# Fitting an antibody to a charged helical surface of a DjlA-like domain

The target, a co-chaperone DjlA N-terminal domain-containing protein from unclassified Deltaproteobacteria, poses a problem of mixed chemistry. Its largely helical site interleaves glutamates, arginines and serines with leucines and a tryptophan. A binder has to cover the nonpolar groups while compensating the polar ones for the water they lose.

Target sequence: MELQQLKSLLDILMAAAAIDGHTALEERKVIQDYLEEMGLIDADQRTELESHRWSFDPEFFHLEAAVKGLGRLGSEERVKVIKLLERVEEADGVIDIQEADFIQRVASKLGANPDEIEALTVEIIEMAPPPLPKH

Starting antibody Fv: VH: EVKLVESGGGLVQPGGSLKLSCATSGFTFSKYEMYWVRQNSEKRLEWVAFINAYNGRTFYADIVKGRFTISRDNAKNTLYLQMSRLKSEDTAMYYCTRFVPLLVTPTFPVLTLGDWGQGTLVTVSA VL: DIQMTQTTSSLSASLGDRVTISCRASQDIDKYLNWYQQKPDGTVKLLIFYASNLHSGVPSRFSGSGSGTDYSLTISNLEQEDIATYFCQQNDDNPVTFGGGTKLEIL

Predicted structure:
């Protein structure tokens, strides 16, 4: 993904984190782990992404604009983004109805097919019982 | 050498206006987020406003929202704070600060208020 | 907002002493904790960033430690120039917030 697409992904992830009102630590750690897995981020790009994250304002978040900024994703990329959303919302506890609805709205806007959507819904439901205590 | 020099403070009546300036040098001004931070009469430090370098978004503490406007002029390397409808609670030393990436490791930058000006005093008194 | 607490508002110590200044956050801030020195003339300088990293030009007698909600600044071998007020500040989550400060006086 290009830097501008990563900024749009960050907006979506930060919006997901804002739904449950939990601490930023768990959500930030999930986002940081993802950025490290990508292996393409140098210090300057990471600084710009951190500055973008720092300037996130949920009052000005628009899902349609953020999804447009992500651009066209292949099936594998769509599944990865939606699983990452699941990890962010799950980090503080059980995924509730508002959080599950947000994931489904993102999947729909990304053009996820029924199989991609159904698998993610099953994963959300199947993972609801085992949110571990905060370590 | 990084320099931040605030000016424009003074004595003003409640309801009045002032415009603070922060003249900067020694770095590429347009690349950095800038803050105004104030120290009140009780010596408590509190953020006032900041402006993002990359998207130009501005953010304000709730107690100043709607009354203060942060802005920057990249051609003049100057940060501004327009203050309106001033209250006695706005009496403080106002600092200009630069939000800078400091490296914990070569690949781990942390954004920090790393450079501070000397401050400019604003006194709001009837 | 994350509340930062420095319960000790002032300390007195002798030249050559070691002092420790404490800071507590209202939630886990994952070492996103900075320390500042404010001299009597009002000059503010960064000492420590990310809990334990010494800023450029800061003497090695300053050190920081901590994790989670509890953080400390330690000043070894106190010198006259260390007369100042010391503030902690978190940059884990927006907005940045500061502790109330700890004034250090040298006897």

Numbering runs sequentially along each chain. Antibody residues are marked VH or VL, and each variant is compared with the incumbent, the best design so far. All structures and effects on binding come from computation, not experiment.

## 1. VH F108M and P109S

VH F108M with P109S versus the starting design: a large predicted advantage to the incumbent. In CDR-H3, VH Pro109 rests against target Arg46 and Thr47, while VH Phe108 only grazes Arg46. The variant cannot be placed reliably. Losing proline may loosen the loop, although either mutation could be responsible.

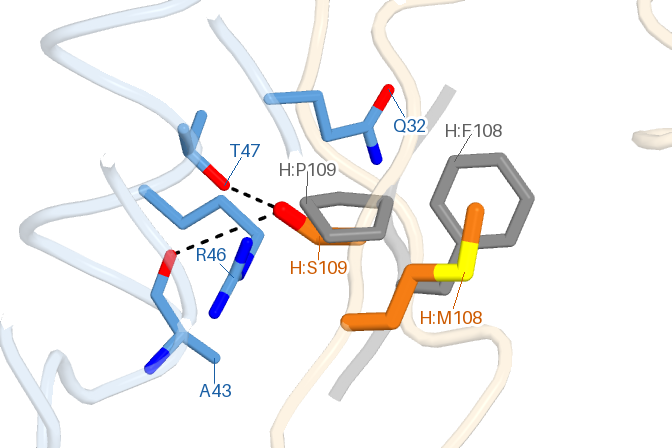
VH P109S and F108M near target Arg46 and Thr47, with old side chains gray, new ones orange and target residues blue. Here and below, any dashes link polar atoms that lie close in one sampled model; a bond that most other predictions lack is treated as absent in the text.

## 2. VH Y54R and F59Q, VL D93Y

It seems that VH Y54R and F59Q with VL D93Y are inconsequential for predicted binding. In CDR-H2, VH Arg54 trades packing against target Glu48 and Ser51 for a salt bridge to Glu48, but approaches the like-charged Lys7. VH Gln59 swaps contact with target Ser55 and Asp57 for a hydrogen bond to the Trp54 backbone. VL Tyr93 keeps contact with target Ala24, while VH Asn52 loses its bonds to target Ser51. Gains and losses may cancel.

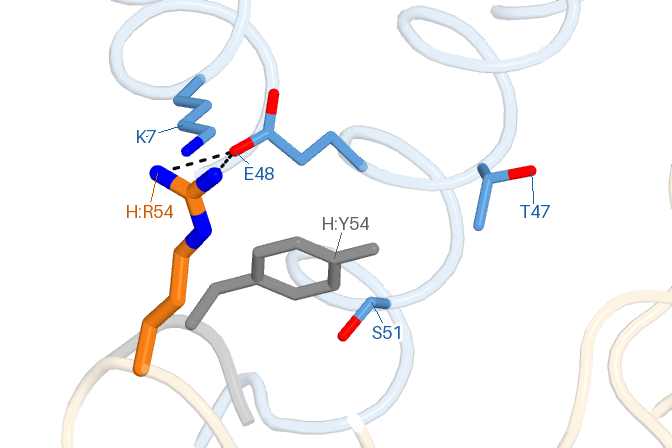
VH Y54R beside target Lys7, Glu48 and Ser51.

## 3. VH F99L

VH F99L probably impairs binding severely in the model. VH Phe99, in CDR-H3, lies against target Trp54, and with leucine no dependable complex emerges. A shorter, branched side chain may fit the indole poorly.

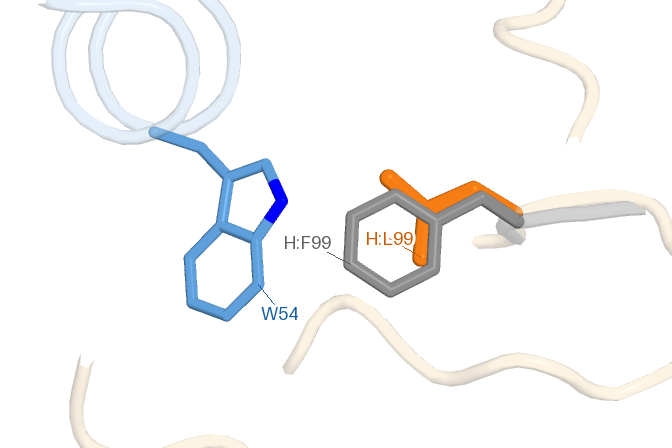
VH F99L near target Trp54, superposed on the earlier design's pose.

## 4. VH F59N

VH F59N versus the incumbent: the prediction strongly favors the incumbent. The phenyl ring covers target Ser55 and Asp57, and without it the pose becomes uncertain. Since glutamine is tolerated in variant 2, albeit alongside other mutations, asparagine's shorter reach may matter more than its polarity.

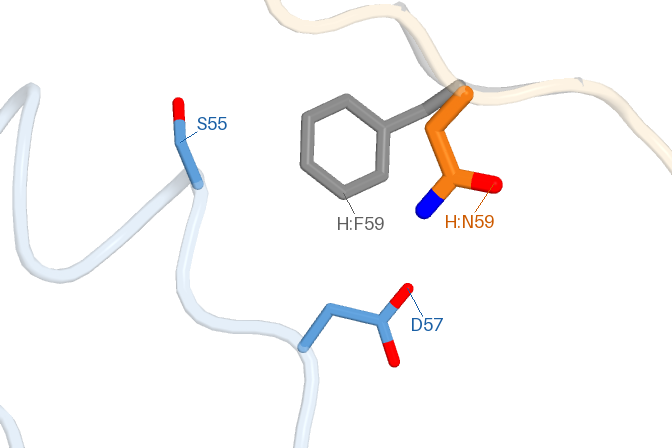
VH F59N near target Ser55 and Asp57, superposed on the earlier design's pose.

## 5. VH N52Q

VH N52Q appears highly unfavorable to predicted binding. In CDR-H2, VH Asn52 hydrogen-bonds to target Ser51 and Ser55, including the Ser51 backbone. Glutamine yields no trustworthy pose, perhaps because an extra methylene pushes the same amide out of register.

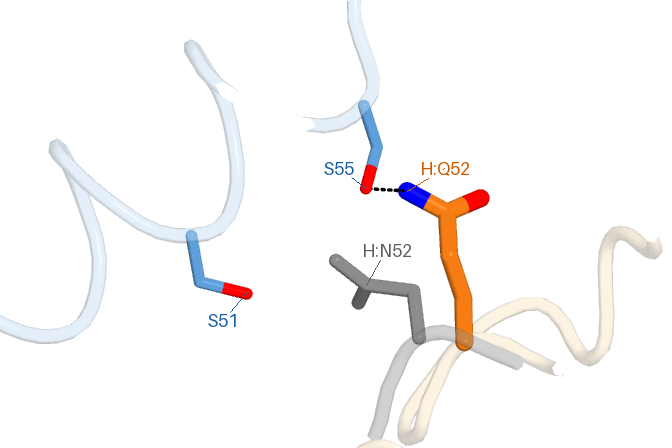
VH N52Q beside target Ser51 and Ser55.

## 6. VH Y54F, VL D93Y

VH Y54F with VL D93Y probably makes no difference to computed binding. VH Phe54 meets target Glu48 and Ser51 as tyrosine does, suggesting that the hydroxyl is dispensable. In CDR-L3, VL residue 93 shifts its contact from target Ala24 to Thr23.

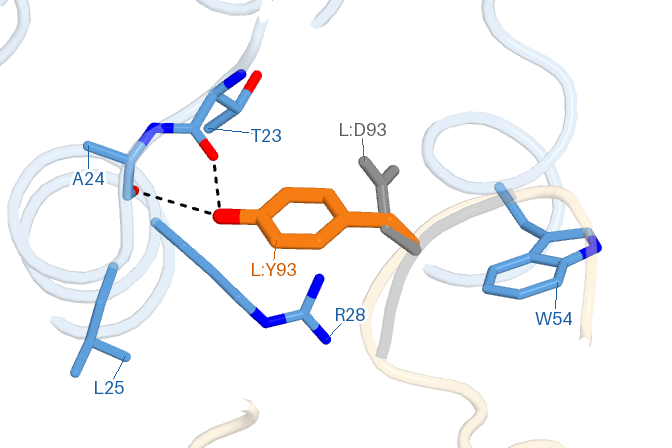
VL D93Y near target Thr23, Ala24 and Arg28.

## 7. VH T107V and L111M

VH T107V with L111M versus the incumbent: a wide predicted margin for the incumbent. VH Thr107 only brushes target Arg46, whereas VH Leu111 sits against Glu50 and Ser51. The variant finds no convincing placement. Disturbed packing at VH 111 is plausible, but these CDR-H3 mutations are not separated.

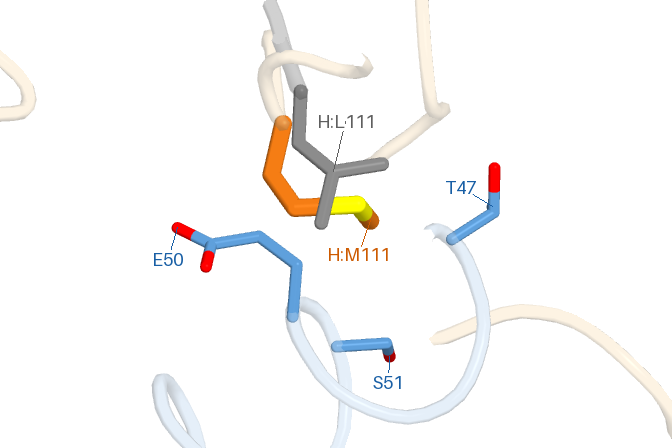
VH L111M beside target Thr47, Glu50 and Ser51.

## 8. VH Y54R, VL Y32D

It seems that VH Y54R with VL Y32D is very unfavorable to modelled binding. The incumbent's tyrosines lie against target Glu48 and Ser51 (VH) and Arg28 (VL), and the variant's pose is unresolved. Because variant 2 accommodates VH Y54R, suspicion falls on CDR-L1, where a short carboxylate may be no substitute for a ring alongside arginine.

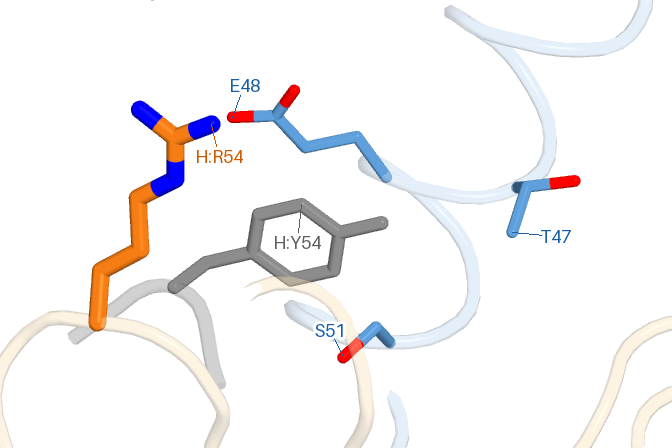
VH Y54R near target Glu48 and Ser51, superposed on the earlier design's pose.

## 9. VH F99M and F108L, VL D92T

VH F99M and F108L with VL D92T probably improve binding in the model, and this variant becomes the incumbent. VH Met99 retains contact with target Trp54, which VH Leu111 now joins. Unbranched methionine may adapt where leucine could not. VH Leu108 just reaches target Gln32. In CDR-L3, VL Thr92 gives up the salt bridge to target Arg28 but keeps its main-chain hydrogen bond there. No single mutation can be credited.

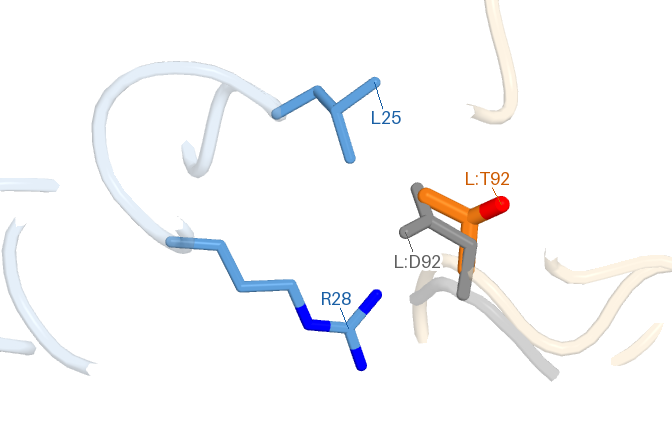
VL D92T beside target Leu25 and Arg28.

## 10. VH T107A

VH T107A versus the new incumbent: a predicted tie. VH Thr107 now hydrogen-bonds to target Glu36 and lies against Glu36 and Arg46. Alanine keeps only the main-chain bond to Arg46, so the side-chain contacts appear to be worth little here.

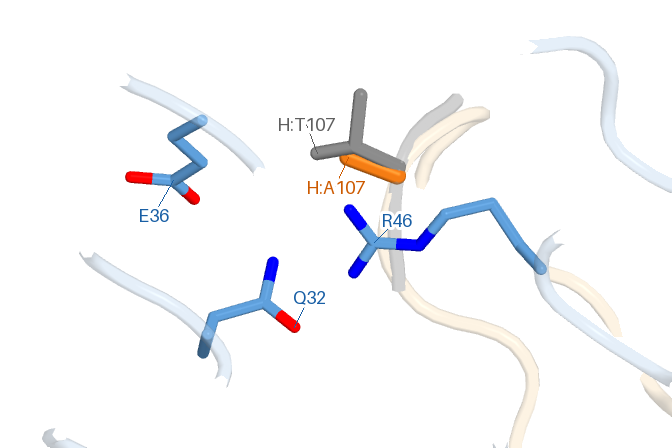
VH T107A near target Glu36 and Arg46.

## 11. VH N52L and F59L, VL N91Y

VH N52L and F59L with VL N91Y appear unfavorable to predicted binding. VH Leu52 touches target Ser55 but cannot reproduce asparagine's hydrogen bonds, and VH Leu59 has no stable partner. VH Glu33 and Tyr54 also let go of target Ser51. Previously marginal, VL residue 91 now meets target Trp54 and bonds through its backbone to Arg28, evidently without repaying the losses.

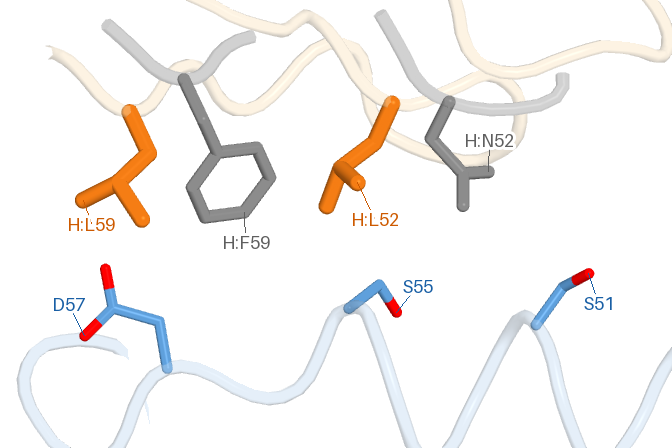
VH N52L and F59L near target Ser51, Ser55 and Asp57.

## 12. VL D93K

VL D93K probably causes a large drop in computed binding. VL Asp93 only skims target Thr23, Arg28 and Trp54. Lysine settles against Ala24, but despite some new contacts elsewhere, VH Glu33 and Asn52 lose their bonds to target Ser51. Neutral tyrosine was tolerated earlier, so positive charge near Arg28 may be the difficulty.

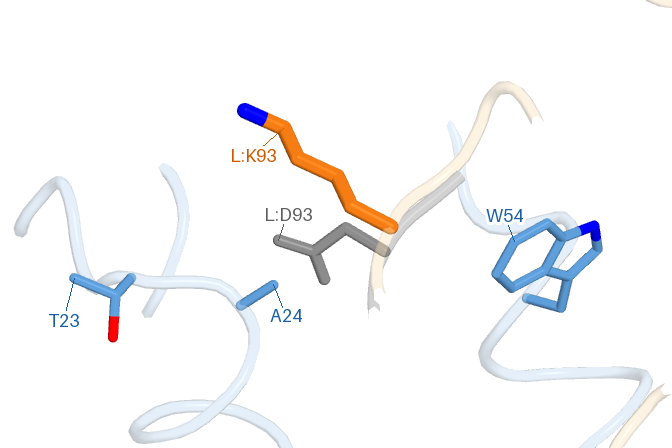
VL D93K near target Thr23, Ala24 and Trp54.

## 13. VH L103P

VH L103P versus the incumbent: predicted advantage to the variant, which is carried forward. VH Leu103 scarcely reaches target Ala43, and proline makes no lasting contact at all. Further along CDR-H3, however, the VH Pro106 backbone bonds to target Arg46 and VH Leu108 gains target Gln32 and Leu35, while contacts with Phe60 and Ser51 lapse elsewhere. Proline may act indirectly, shaping the loop for its neighbors.

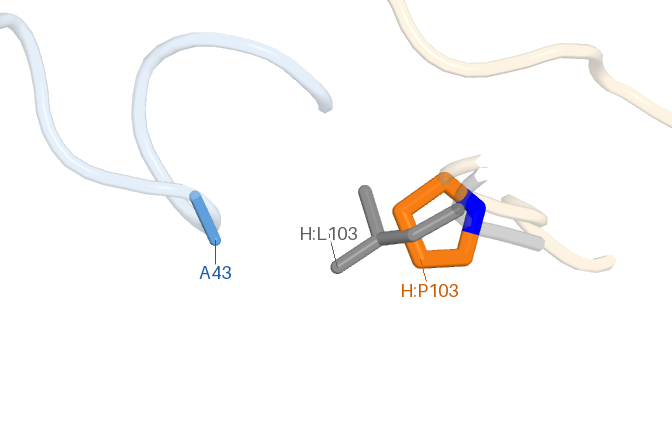
VH L103P near target Ala43.

## 14. VH F59R and L108E, VL T92I

It seems that VH F59R and L108E with VL T92I are unfavorable to predicted binding. VH Arg59 gains a salt bridge to target Asp57 and a bond to the Phe56 backbone. But VH Glu108 largely abandons leucine's seat on target Gln32, Leu35, Leu49 and Glu50, a poor environment for a carboxylate. VL Ile92 touches target Ala24 and Leu25 but loses the main-chain bond to Arg28. The lost packing may outweigh the new ion pair.

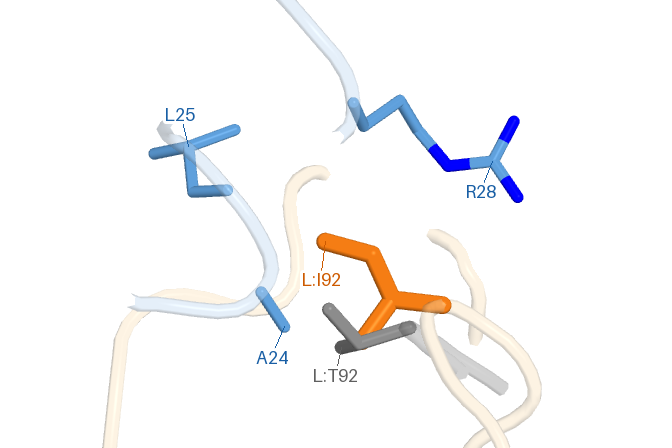
VL T92I beside target Ala24, Leu25 and Arg28.

## 15. VH E33D and T107S

VH E33D with T107S probably improves modelled binding, giving a new incumbent. In CDR-H1, the shorter VH Asp33 still bonds to target Ser51. VH Ser107 exchanges threonine's contacts with target Glu36 and Arg46 for packing against Leu35 and a bond to the Glu36 backbone. VH Pro106 switches from target Arg46 to Gln32, and VH Leu108 reaches Arg28. The loop may be better seated, though neither mutation is tested alone.

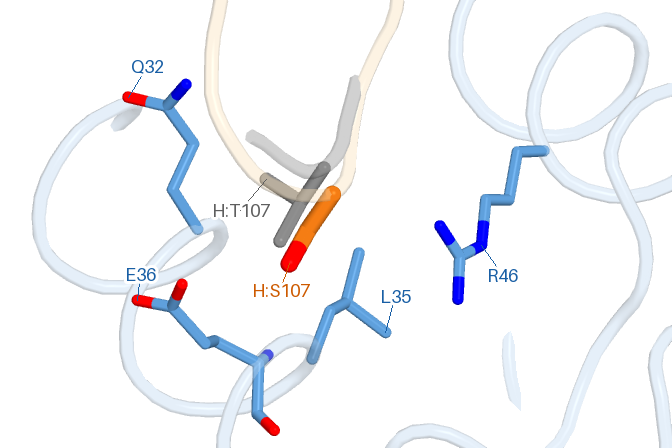
VH T107S among target Gln32, Leu35, Glu36 and Arg46.

## 16. VH P106N

VH P106N versus the incumbent: level in the prediction. This residue's main-chain bond moves from target Gln32 to Arg46. Neighboring CDR-H3 contacts with target Leu35 and Arg28 fade, while VL Thr92 regains a bond to Arg28. The two arrangements seem comparable.

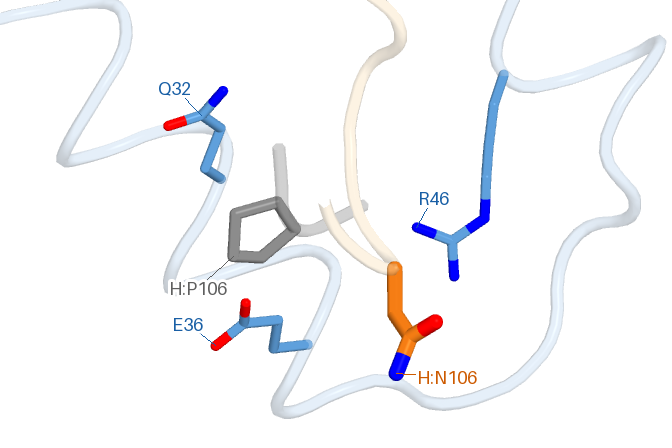
VH P106N near target Gln32, Glu36 and Arg46.

## 17. VH L108W

VH L108W appears inconsequential for predicted binding. The indole keeps leucine's contacts with target Gln32, Leu35 and Glu50, leaves Arg28, extends to Glu36, Arg46 and Leu49, and bonds to the Gln32 backbone. However, VH Pro106 and Pro109 lose main-chain bonds, so accommodating the ring may cost what it gains.

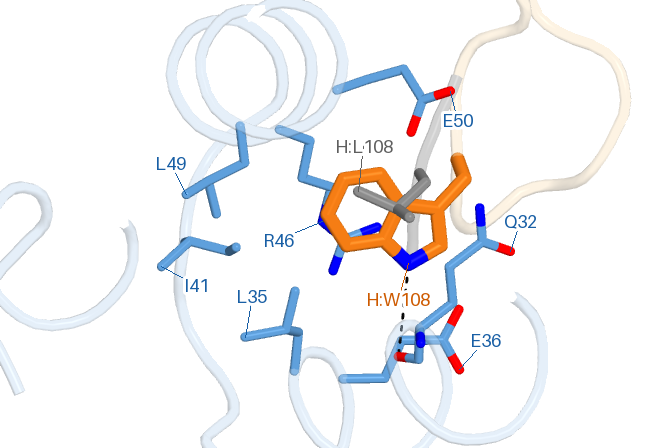
VH L108W among target Gln32, Leu35, Arg46, Leu49 and Glu50.

## What this target wants

Variant 15 is the best overall, with a confidently modelled interface and predicted binding far better than the start. It carries VH E33D, F99M, L103P, T107S and F108L, plus VL D92T.

Final sequence: VH: EVKLVESGGGLVQPGGSLKLSCATSGFTFSKYDMYWVRQNSEKRLEWVAFINAYNGRTFYADIVKGRFTISRDNAKNTLYLQMSRLKSEDTAMYYCTRMVPLPVTPSLPVLTLGDWGQGTLVTVSA VL: DIQMTQTTSSLSASLGDRVTISCRASQDIDKYLNWYQQKPDGTVKLLIFYASNLHSGVPSRFSGSGSGTDYSLTISNLEQEDIATYFCQQNTDNPVTFGGGTKLEIL

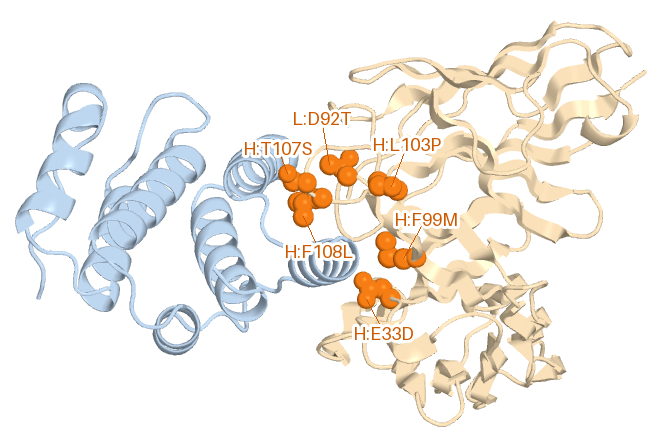
The final complex, with the target pale blue, the antibody pale orange and side chains differing from the start as orange spheres.

The predictions favor enclosing target Trp54 with VH Phe50, Met99 and Leu111 and VL Asn94 and Val96, with VH Tyr35 supplying a hydrogen bond. Target Ser51 and Ser55 suit short polar partners, VH Asp33 and Asn52, flanked by an aromatic ring at VH 59. Target Arg28 and Leu25 are covered by VL Tyr32, and the salt bridge from VL 92 seems expendable.

In CDR-H3, the models favor proline at VH 103, a small residue at 107 and a hydrophobic one at 108, with Pro109 and Leu111 retained. Extra bulk at 108 brings no predicted gain.

They argue against VH Gln52, Asn59 and Leu99 and VL Lys93, and less directly against aspartate at VL 32 or glutamate at VH 108. Overall, side-chain fit and loop shape appear to count for more than added salt bridges.